# Side chains at the interface of a lipocalin minibinder

The starting design is a 69-residue minibinder that lays its second and third helices, with their neighbouring loops, across the strands of a lipocalin family protein from Flavobacterium.

Target: MKKFSMMLVAFVTLGLSSCSSDDDSSSNTTASIVGKWEYLQEGEIVNGIETLTPYNHTTGCSKDYIEFKTNATFEDVWYDNTATGCVSDIDSGTWTQNGTAITSSYSGQTPQTGEILIINETSLKIKQVDTSEGVTKTYVTLFKRI

Starting design: DIKDKVIKELIKLAAEGKFDNMSDSFAYRAFRKHLKDSGFYAKITEKEFKEIRKLIKSSEFKELIKKLK

The two are predicted to dock like this:
């Protein structure tokens, strides 16, 4: 049991249903990734099974988001509560896209390759594969456009 | 010293195997997320928060992550 991913079962009901949407625009990359995307759910794919839990935003502060910009940069923005109030910081980098493949590089770090699983005017779901020491882990993040 | 506390937290997690089989980039993000999720910042000031963020973003800290994995 991962304590970081199991904190708030109650947020599973934020209405992102996999089975009842009338929104048919989720199937390809015609919608642009450019813009601001609030973290909504995060998790892993293990043996083809996706398990997502609500993203842990800091209560009482603004919600974390990532912004992809037309100049091929991104800003990963997050908020925390300190003893003296809410604070924010940014991890920045560059991105490129080829179809559903997205490559992102945080400053001073090796590039990470991801795949866009869903994109439309409201939702972005990205899968990221990390292979290290012969072990592969697959992460998934669901965002909403803001 | 707040920098010592951050480094101790990193060493503790590495010893617990939390970064096992992670690339450097994912280990950095996992540690960043751990500090958020554990409430680490709730006990510090905004000034100390800025100091921690400068430390974690530094090339020296990223090299430390590589060594501890």
């Amino acid at each position: 049991m991962k304590k970081f991913s199991m904190m708030l079962v109650a947020f599973v009901t934020l209405g992102l249903s996999s089975c009842s949407s009338d929104d048919d625009s989720s199937s390809n990359t015609t919608a642009s990734i450019v813009g601001k995307w609030e973290y909504l759910q995060e998790g892993e794919i293990v043996n083809g099974i996706e398990t997502l839990t609500p993203y842990n935003h800091t209560t009482g502060c603004s919600k974390d988001y990532i912004e992809f910009k037309t100049n091929a940069t991104f800003e990963d923005v997050w908020y925390d509560n300190t003893a003296t109030g809410c604070v924010s910081d940014i991890d920045s980098g560059t991105w490129t896209q080829n179809g559903t493949a997205i490559t992102s590089s945080y400053s001073g770090q090796t590039p990470q390759t991801g795949e866009i699983l869903i994109i439309n005017e409201t939702s972005l779901k990205i899968k990221q594969v990390d292979t290290s020491e012969g072990v592969t882990k697959t992460y998934v993040t669901l965002f909403k456009r803001i | 010293d707040i920098k010592d506390k951050v480094i101790k937290e990193l060493i503790k997690l590495a010893a617990e195997g939390k970064f096992d089989n992670m690339s450097d980039s994912f280990a950095y993000r996992a540690f960043r997320k751990h500090l958020k999720d554990s409430g680490f910042y709730a006990k510090i000031t905004e000034k100390e928060f800025k100091e921690i963020r400068k430390l974690i973003k530094s090339s020296e800290f990223k090299e430390l992550i590589k060594k501890l994995k």

On helix 2, the binder's Phe26 rests against the target's Tyr139, while its Arg32 and Lys36 pair with target aspartates. From helix 3, its Phe49 and Arg53 touch the target's Trp78 and Asp89. All structures and binding changes here are computed predictions, not experimental observations. Each mutant is built from, and compared with, the best design so far, called the incumbent.

## S25N/Y28R/F49Y

Q: What happens when asparagine, arginine and tyrosine arrive together?

A: S25N/Y28R/F49Y is predicted to boost binding and becomes the incumbent. Tyr49 leaves the target's Trp78, but its hydroxyl can do what phenylalanine cannot: hydrogen-bond to the target's Asp80. Asn25 trades hydrogen bonds with the target's Gln109 and Gln112 for bonds to Thr110. Arg28 only grazes the target's Asp91, which tyrosine bonded. The three edits share the credit.

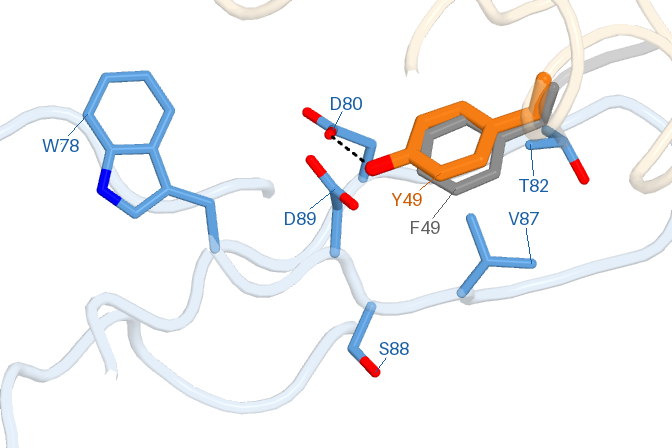
F49Y near the target's Trp78, Asp80 and Asp89, with the old side chain gray, the new one orange and target residues blue. In every panel, a dashed line is a polar contact in that particular model; the text follows the consensus of the predictions, so the two can differ.

## E46K/K62E

Q: How do two charge reversals fare?

A: E46K/K62E leaves predicted binding about level, and the incumbent stays. Lys46, on helix 3, keeps the backbone hydrogen bond to the target's Thr84, which needs no particular side chain. Glu62, on helix 4, loses a bond to the target's Gly108 backbone, apparently at little cost.

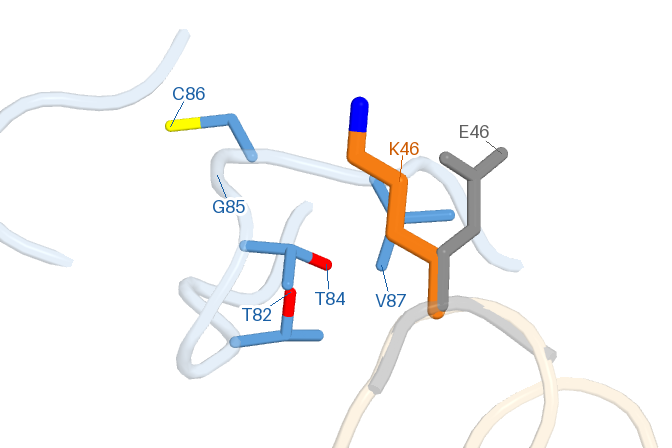
E46K beside the target's Thr84, Gly85 and Val87.

## M22H/Y49N

Q: What about histidine in a loop and asparagine on helix 3?

A: M22H/Y49N is expected to be a much weaker binder. His22 preserves a backbone bond to the target's Ser132. Asn49 still touches the target's Thr82 and Val87 but loses Asp80 and Asp89, so its shorter reach is the likelier culprit.

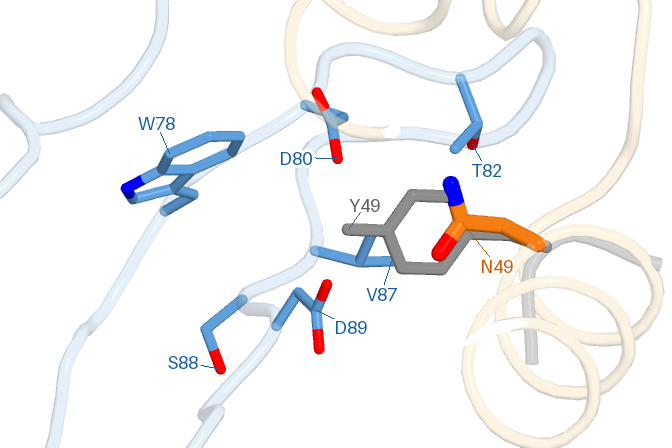
Y49N among the target's Asp80, Thr82, Val87 and Asp89.

## R32A/Y49M

Q: Can alanine and methionine replace arginine and tyrosine?

A: With R32A/Y49M, the modelled interaction gets far weaker. Ala32 touches the target's Trp78 but gives up salt bridges to Asp76, Asp89 and Asp91. Met49, lacking ring and hydroxyl, loses the target's Asp80 and Asp89. The binder shifts, and either edit could be responsible.

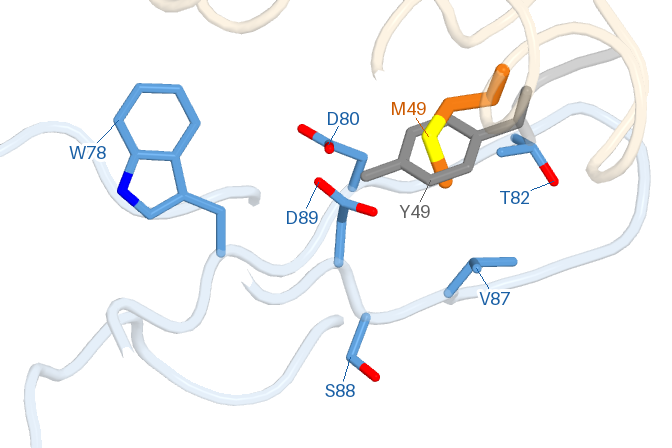
Y49M with the target's Asp80, Thr82, Val87 and Asp89.

## F26Y/K36Y/E46V

Q: What do two tyrosines and a valine do?

A: F26Y/K36Y/E46V is predicted to diminish binding sharply. No reliable pose emerges, so the new contacts are unknown. Lys36 paired with the target's Asp64 and Asp80, and removing its charge is one plausible cause.

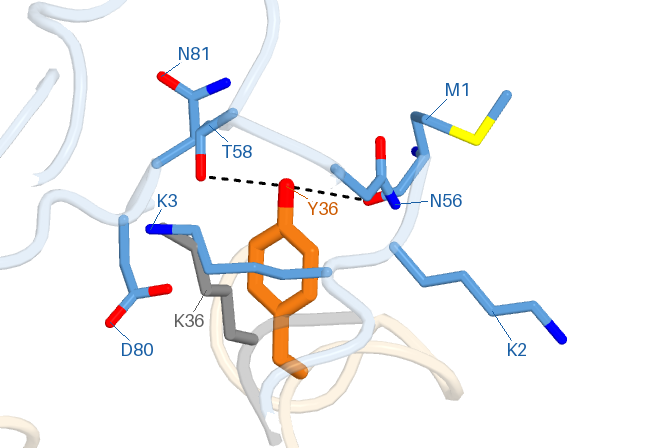
K36Y near the target's Asn56, Thr58 and Asp80.

## N21L/S23I/E46D

Q: How does a greasier loop fare alongside a shorter acid?

A: N21L/S23I/E46D is predicted to bind far worse. Leu21 adds packing on the target's Lys137, but Ile23 cannot repeat serine's side-chain hydrogen bond to the target's Asp130. Backbone bonds to the target's Lys137, Ser132 and, from Asp46, Thr84 also vanish. Extra packing seems a poor exchange for these polar links.

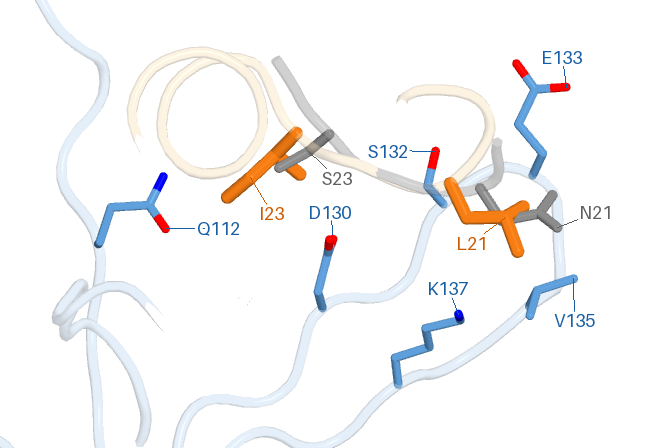
N21L and S23I by the target's Asp130, Val135 and Lys137.

## R32L/K36R

Q: What if helix 2 loses one arginine and gains another?

A: The modelled interaction gets stronger with R32L/K36R, the new incumbent. Leu32 surrenders arginine's salt bridges but keeps a nonpolar side chain against the target's Trp78. Arg36 retains lysine's links to the target's Thr58, Asp64, Trp78, Tyr79 and Asp80, and its broader charged tip also bonds to the Asn56 backbone. The binder's Arg53 gains packing on that tryptophan too. Neither edit is isolated, but the lost salt bridges appear dispensable here.

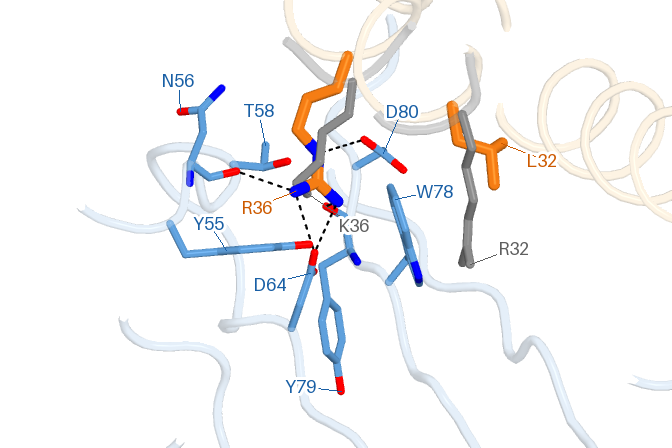
K36R and R32L with the target's Asn56, Asp64, Trp78 and Asp80.

## I44Q/R53H

Q: Where do glutamine and histidine take the design?

A: I44Q/R53H is expected to be a weaker binder. Gln44 keeps the loop's backbone bond to the target's Ala83. His53, shorter and mostly neutral, hydrogen-bonds to the target's Asp89 but loses arginine's salt bridges to Asp80 and Asp89 and its packing on Trp78. That probably explains the decline.

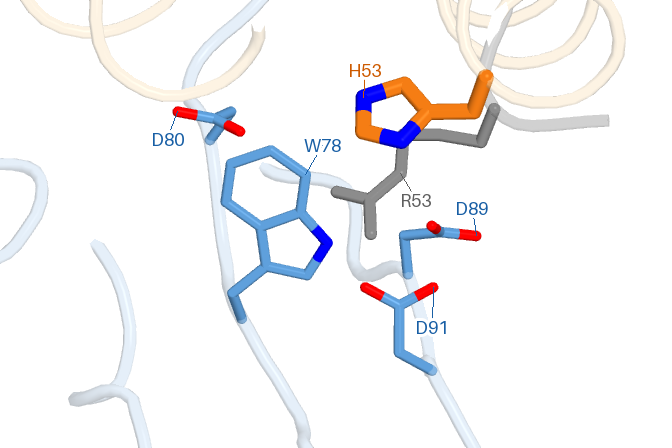
R53H beside the target's Trp78, Asp80 and Asp89.

## A42F/Y49N

Q: What follows from adding one ring and removing another?

A: A42F/Y49N is predicted to diminish binding greatly. Phe42, in a loop, settles against the target's Thr82 and Ala83, but Asn49 merely brushes Thr82, and the binder shifts. Both Asn49 mutants fare badly, which points toward the missing tyrosine.

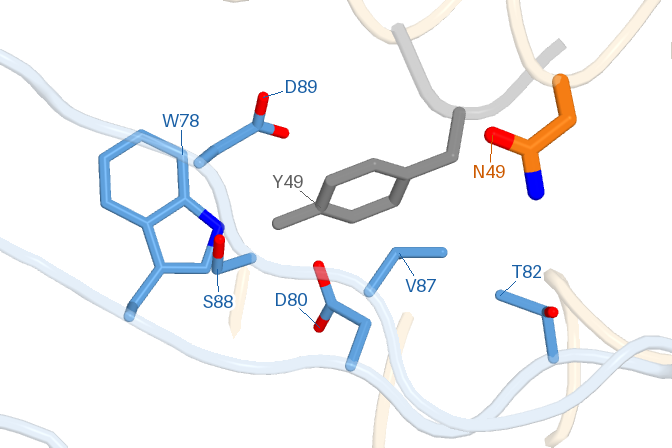
Y49N near the target's Asp80, Thr82 and Val87.

## N25D/D37L/R53V

Q: How are aspartate, leucine and valine received?

A: The modelled interaction gets much weaker with N25D/D37L/R53V. Asp25 loses the bond to the target's Thr110 backbone, and Leu37 cannot hydrogen-bond to the target's Asn56. Val53 touches the target's Asp89 with no charge to offer it. Polar contacts go at every edited site, so the blame is hard to divide.

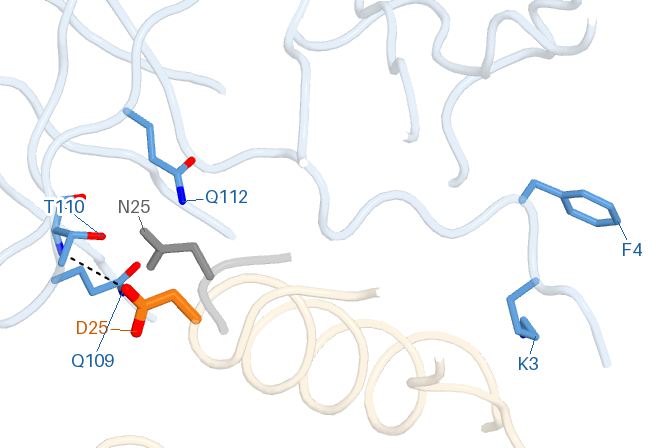
N25D with the target's Gln109, Thr110 and Gln112.

## R36N/R53Q/K69R

Q: What happens with two amides and an arginine at the tail?

A: R36N/R53Q/K69R is predicted to bind much worse, and its placement is too uncertain to show contacts. Lys69 hardly met the target, whereas Arg36 and Arg53 between them paired with the target's Asp64, Asp80 and Asp89. Neutral amides probably cannot serve that acidic patch as well.

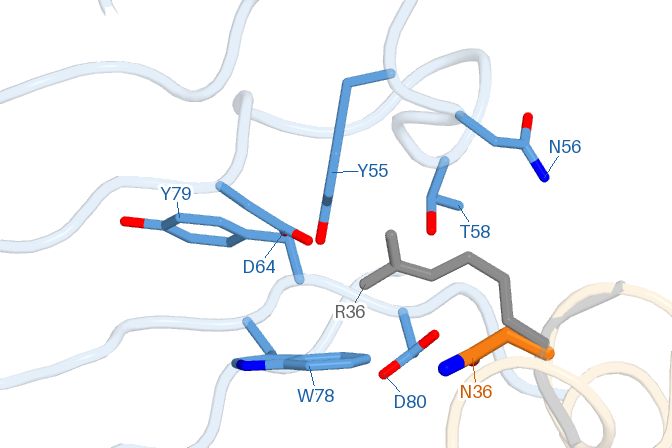
R36N, laid onto the incumbent's pose, near the target's Thr58, Asp64 and Asp80.

## A30G/K33T

Q: Does trimming two side chains on helix 2 matter?

A: A30G/K33T is predicted to bind about as well, leaving the incumbent in place. Position 30 has no stable contact either way. Thr33 loses the salt bridge to the target's Glu42 and most contact with Trp78, so lysine seems to contribute little here.

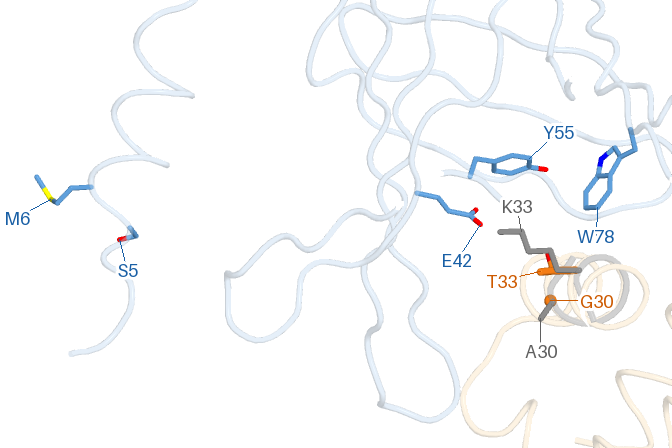
K33T and A30G with the target's Glu42, Tyr55 and Trp78.

## F26T/K43F/E46L

Q: What if phenylalanine leaves helix 2 and appears in a loop?

A: F26T/K43F/E46L is expected to be a far weaker binder, and it docks differently. Phe43 now meets the target's Gln128 and Tyr139, formerly Phe26's partners, while Thr26 lands by the target's Thr58 and Asp80, and Leu46 by its Asn56. The original ring may help fix the binder's orientation.

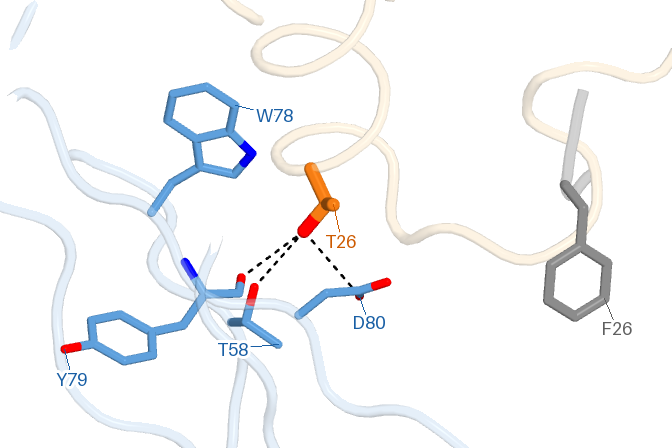
F26T, with the old binder laid onto the new pose, near the target's Thr58, Tyr79 and Asp80.

## M22A/A30L/Y49F

Q: How does phenylalanine fare back at 49, with alanine and leucine elsewhere?

A: M22A/A30L/Y49F is predicted to bind worse. Ala22 makes a backbone bond to the target's Ser132, and Leu30 finds no lasting partner. Phe49 keeps tyrosine's packing but loses the hydrogen bond to the target's Asp80. The drop is milder than in the Asn49 and Met49 mutants, suggesting that ring and hydroxyl both count.

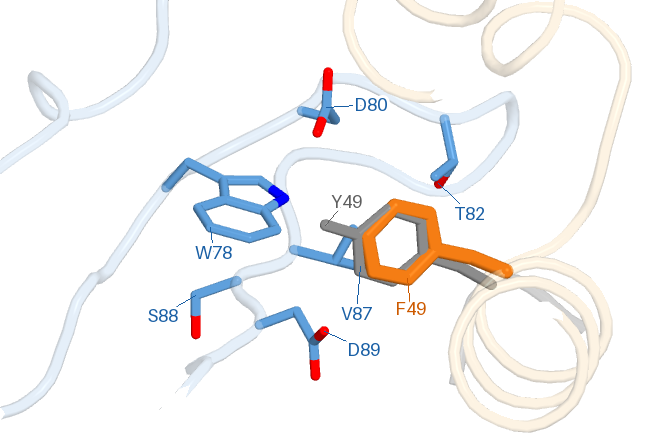
Y49F among the target's Asp80, Thr82, Val87 and Asp89.

## L32V/R36M/R53F

Q: What do three hydrophobic replacements bring?

A: L32V/R36M/R53F is predicted to diminish binding severely, with no dependable pose. Valine offers less reach toward the target's Trp78, and neither methionine nor phenylalanine can form salt bridges. Removing both arginines from the acidic patch is again the likely cause.

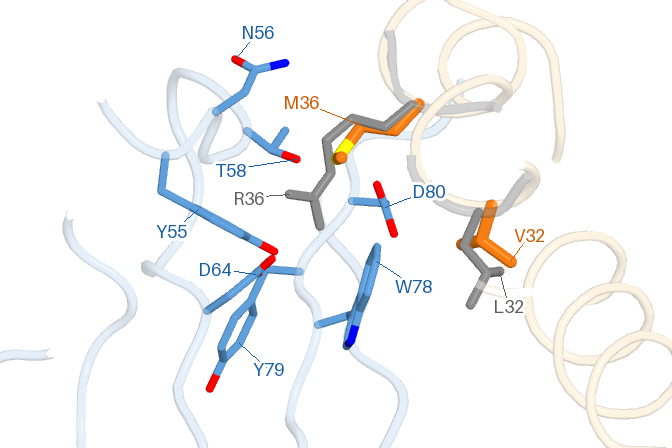
R36M and L32V, laid onto the incumbent's pose, by the target's Asp64, Trp78 and Asp80.

## R29M/D37S

Q: What happens when helix 2 sheds a positive and a negative charge?

A: Predicted binding hardly moves with R29M/D37S, so the incumbent stands. Met29 loses links to the target's Asp76 and Tyr39 but packs against Trp78 and Tyr106, which may compensate. Ser37 gives up the hydrogen bond to the target's Asn56.

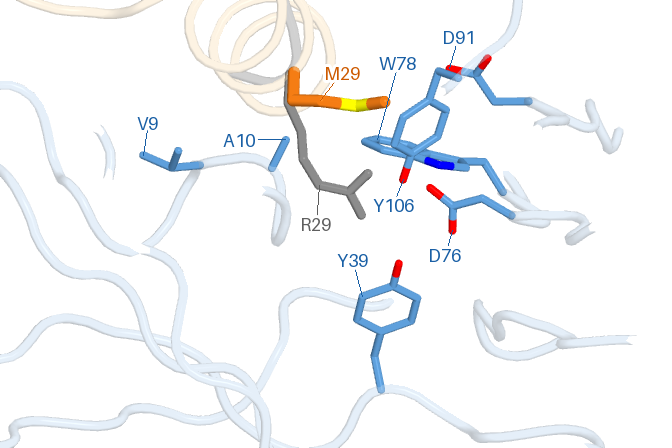
R29M with the target's Tyr39, Asp76, Trp78 and Tyr106.

## M22L/L32M/K43N

Q: What comes of swapping leucine and methionine, plus an asparagine?

A: M22L/L32M/K43N leaves the modelled interaction essentially unchanged and is not carried forward. Met32 covers the target's Trp78 as leucine does, consistent with their similar size and greasiness. Leu22 picks up the target's Lys137, and Asn43, like lysine, only skims the target's Ala83.

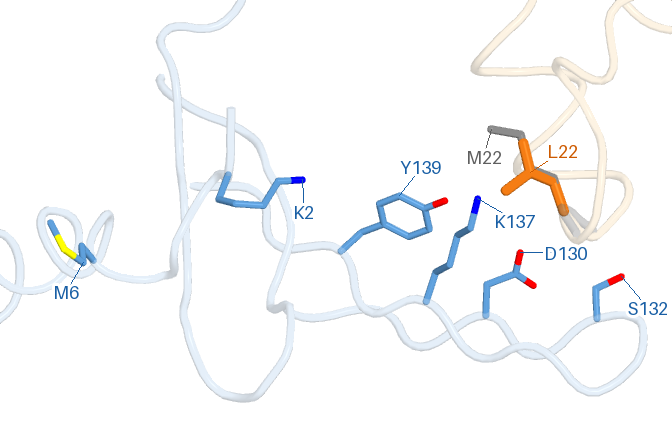
M22L near the target's Asp130, Ser132 and Lys137.

## K33F/R53K

Q: Can phenylalanine stand in for lysine, and lysine for arginine?

A: K33F/R53K is expected to be a much weaker binder. Lys53 keeps the salt bridge to the target's Asp89 but misses Asp80 and Trp78. Phe33 loses the target's Glu42 and Trp78 and scarcely reaches Tyr55. Since Thr33 is tolerated despite similar losses, suspicion falls on Lys53, though the bulky ring could also interfere.

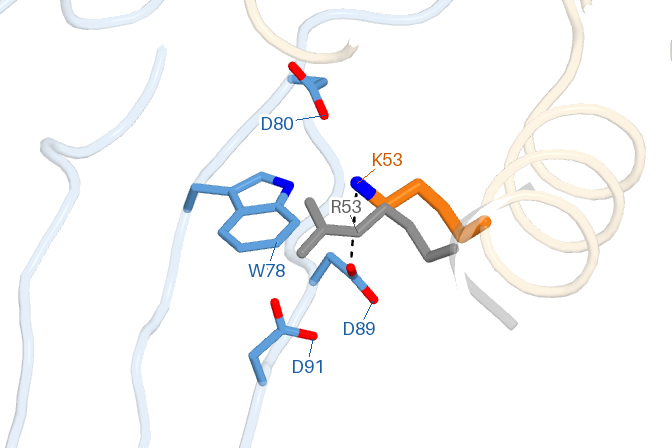
R53K beside the target's Trp78, Asp80 and Asp89.

## What this target wants

The best design carries S25N/Y28R/R32L/K36R/F49Y and is predicted to bind far better than the start.

Final design: DIKDKVIKELIKLAAEGKFDNMSDNFARRAFLKHLRDSGFYAKITEKEYKEIRKLIKSSEFKELIKKLK

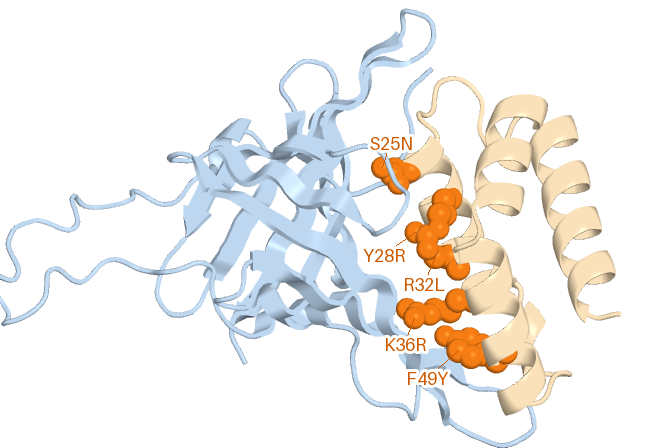
The final complex, with the target pale blue, the binder pale orange and side chains that differ from the start as orange spheres.

The predictions favor a binder that covers the target's Trp78 and satisfies the aspartates around it. That means arginine at binder positions 36 and 53, reaching the target's Asp64, Asp80 and Asp89. It also means tyrosine at 49, for packing and a hydrogen bond to the target's Asp80, and a medium nonpolar side chain at 32, leucine or methionine. Further along, they favor keeping the binder's Phe26 against the target's Tyr139, and its Ser23 and Asn25 as hydrogen-bonding partners for the target's Asp130 and Thr110.

Binder positions 29, 33, 37 and 62 each tolerate a replacement that drops a polar contact. The changes to avoid are removing the charge at 36, replacing Arg53 even with lysine, and losing the ring at 26 or 49. Because every mutant combines edits, these preferences remain inferences from predicted binding.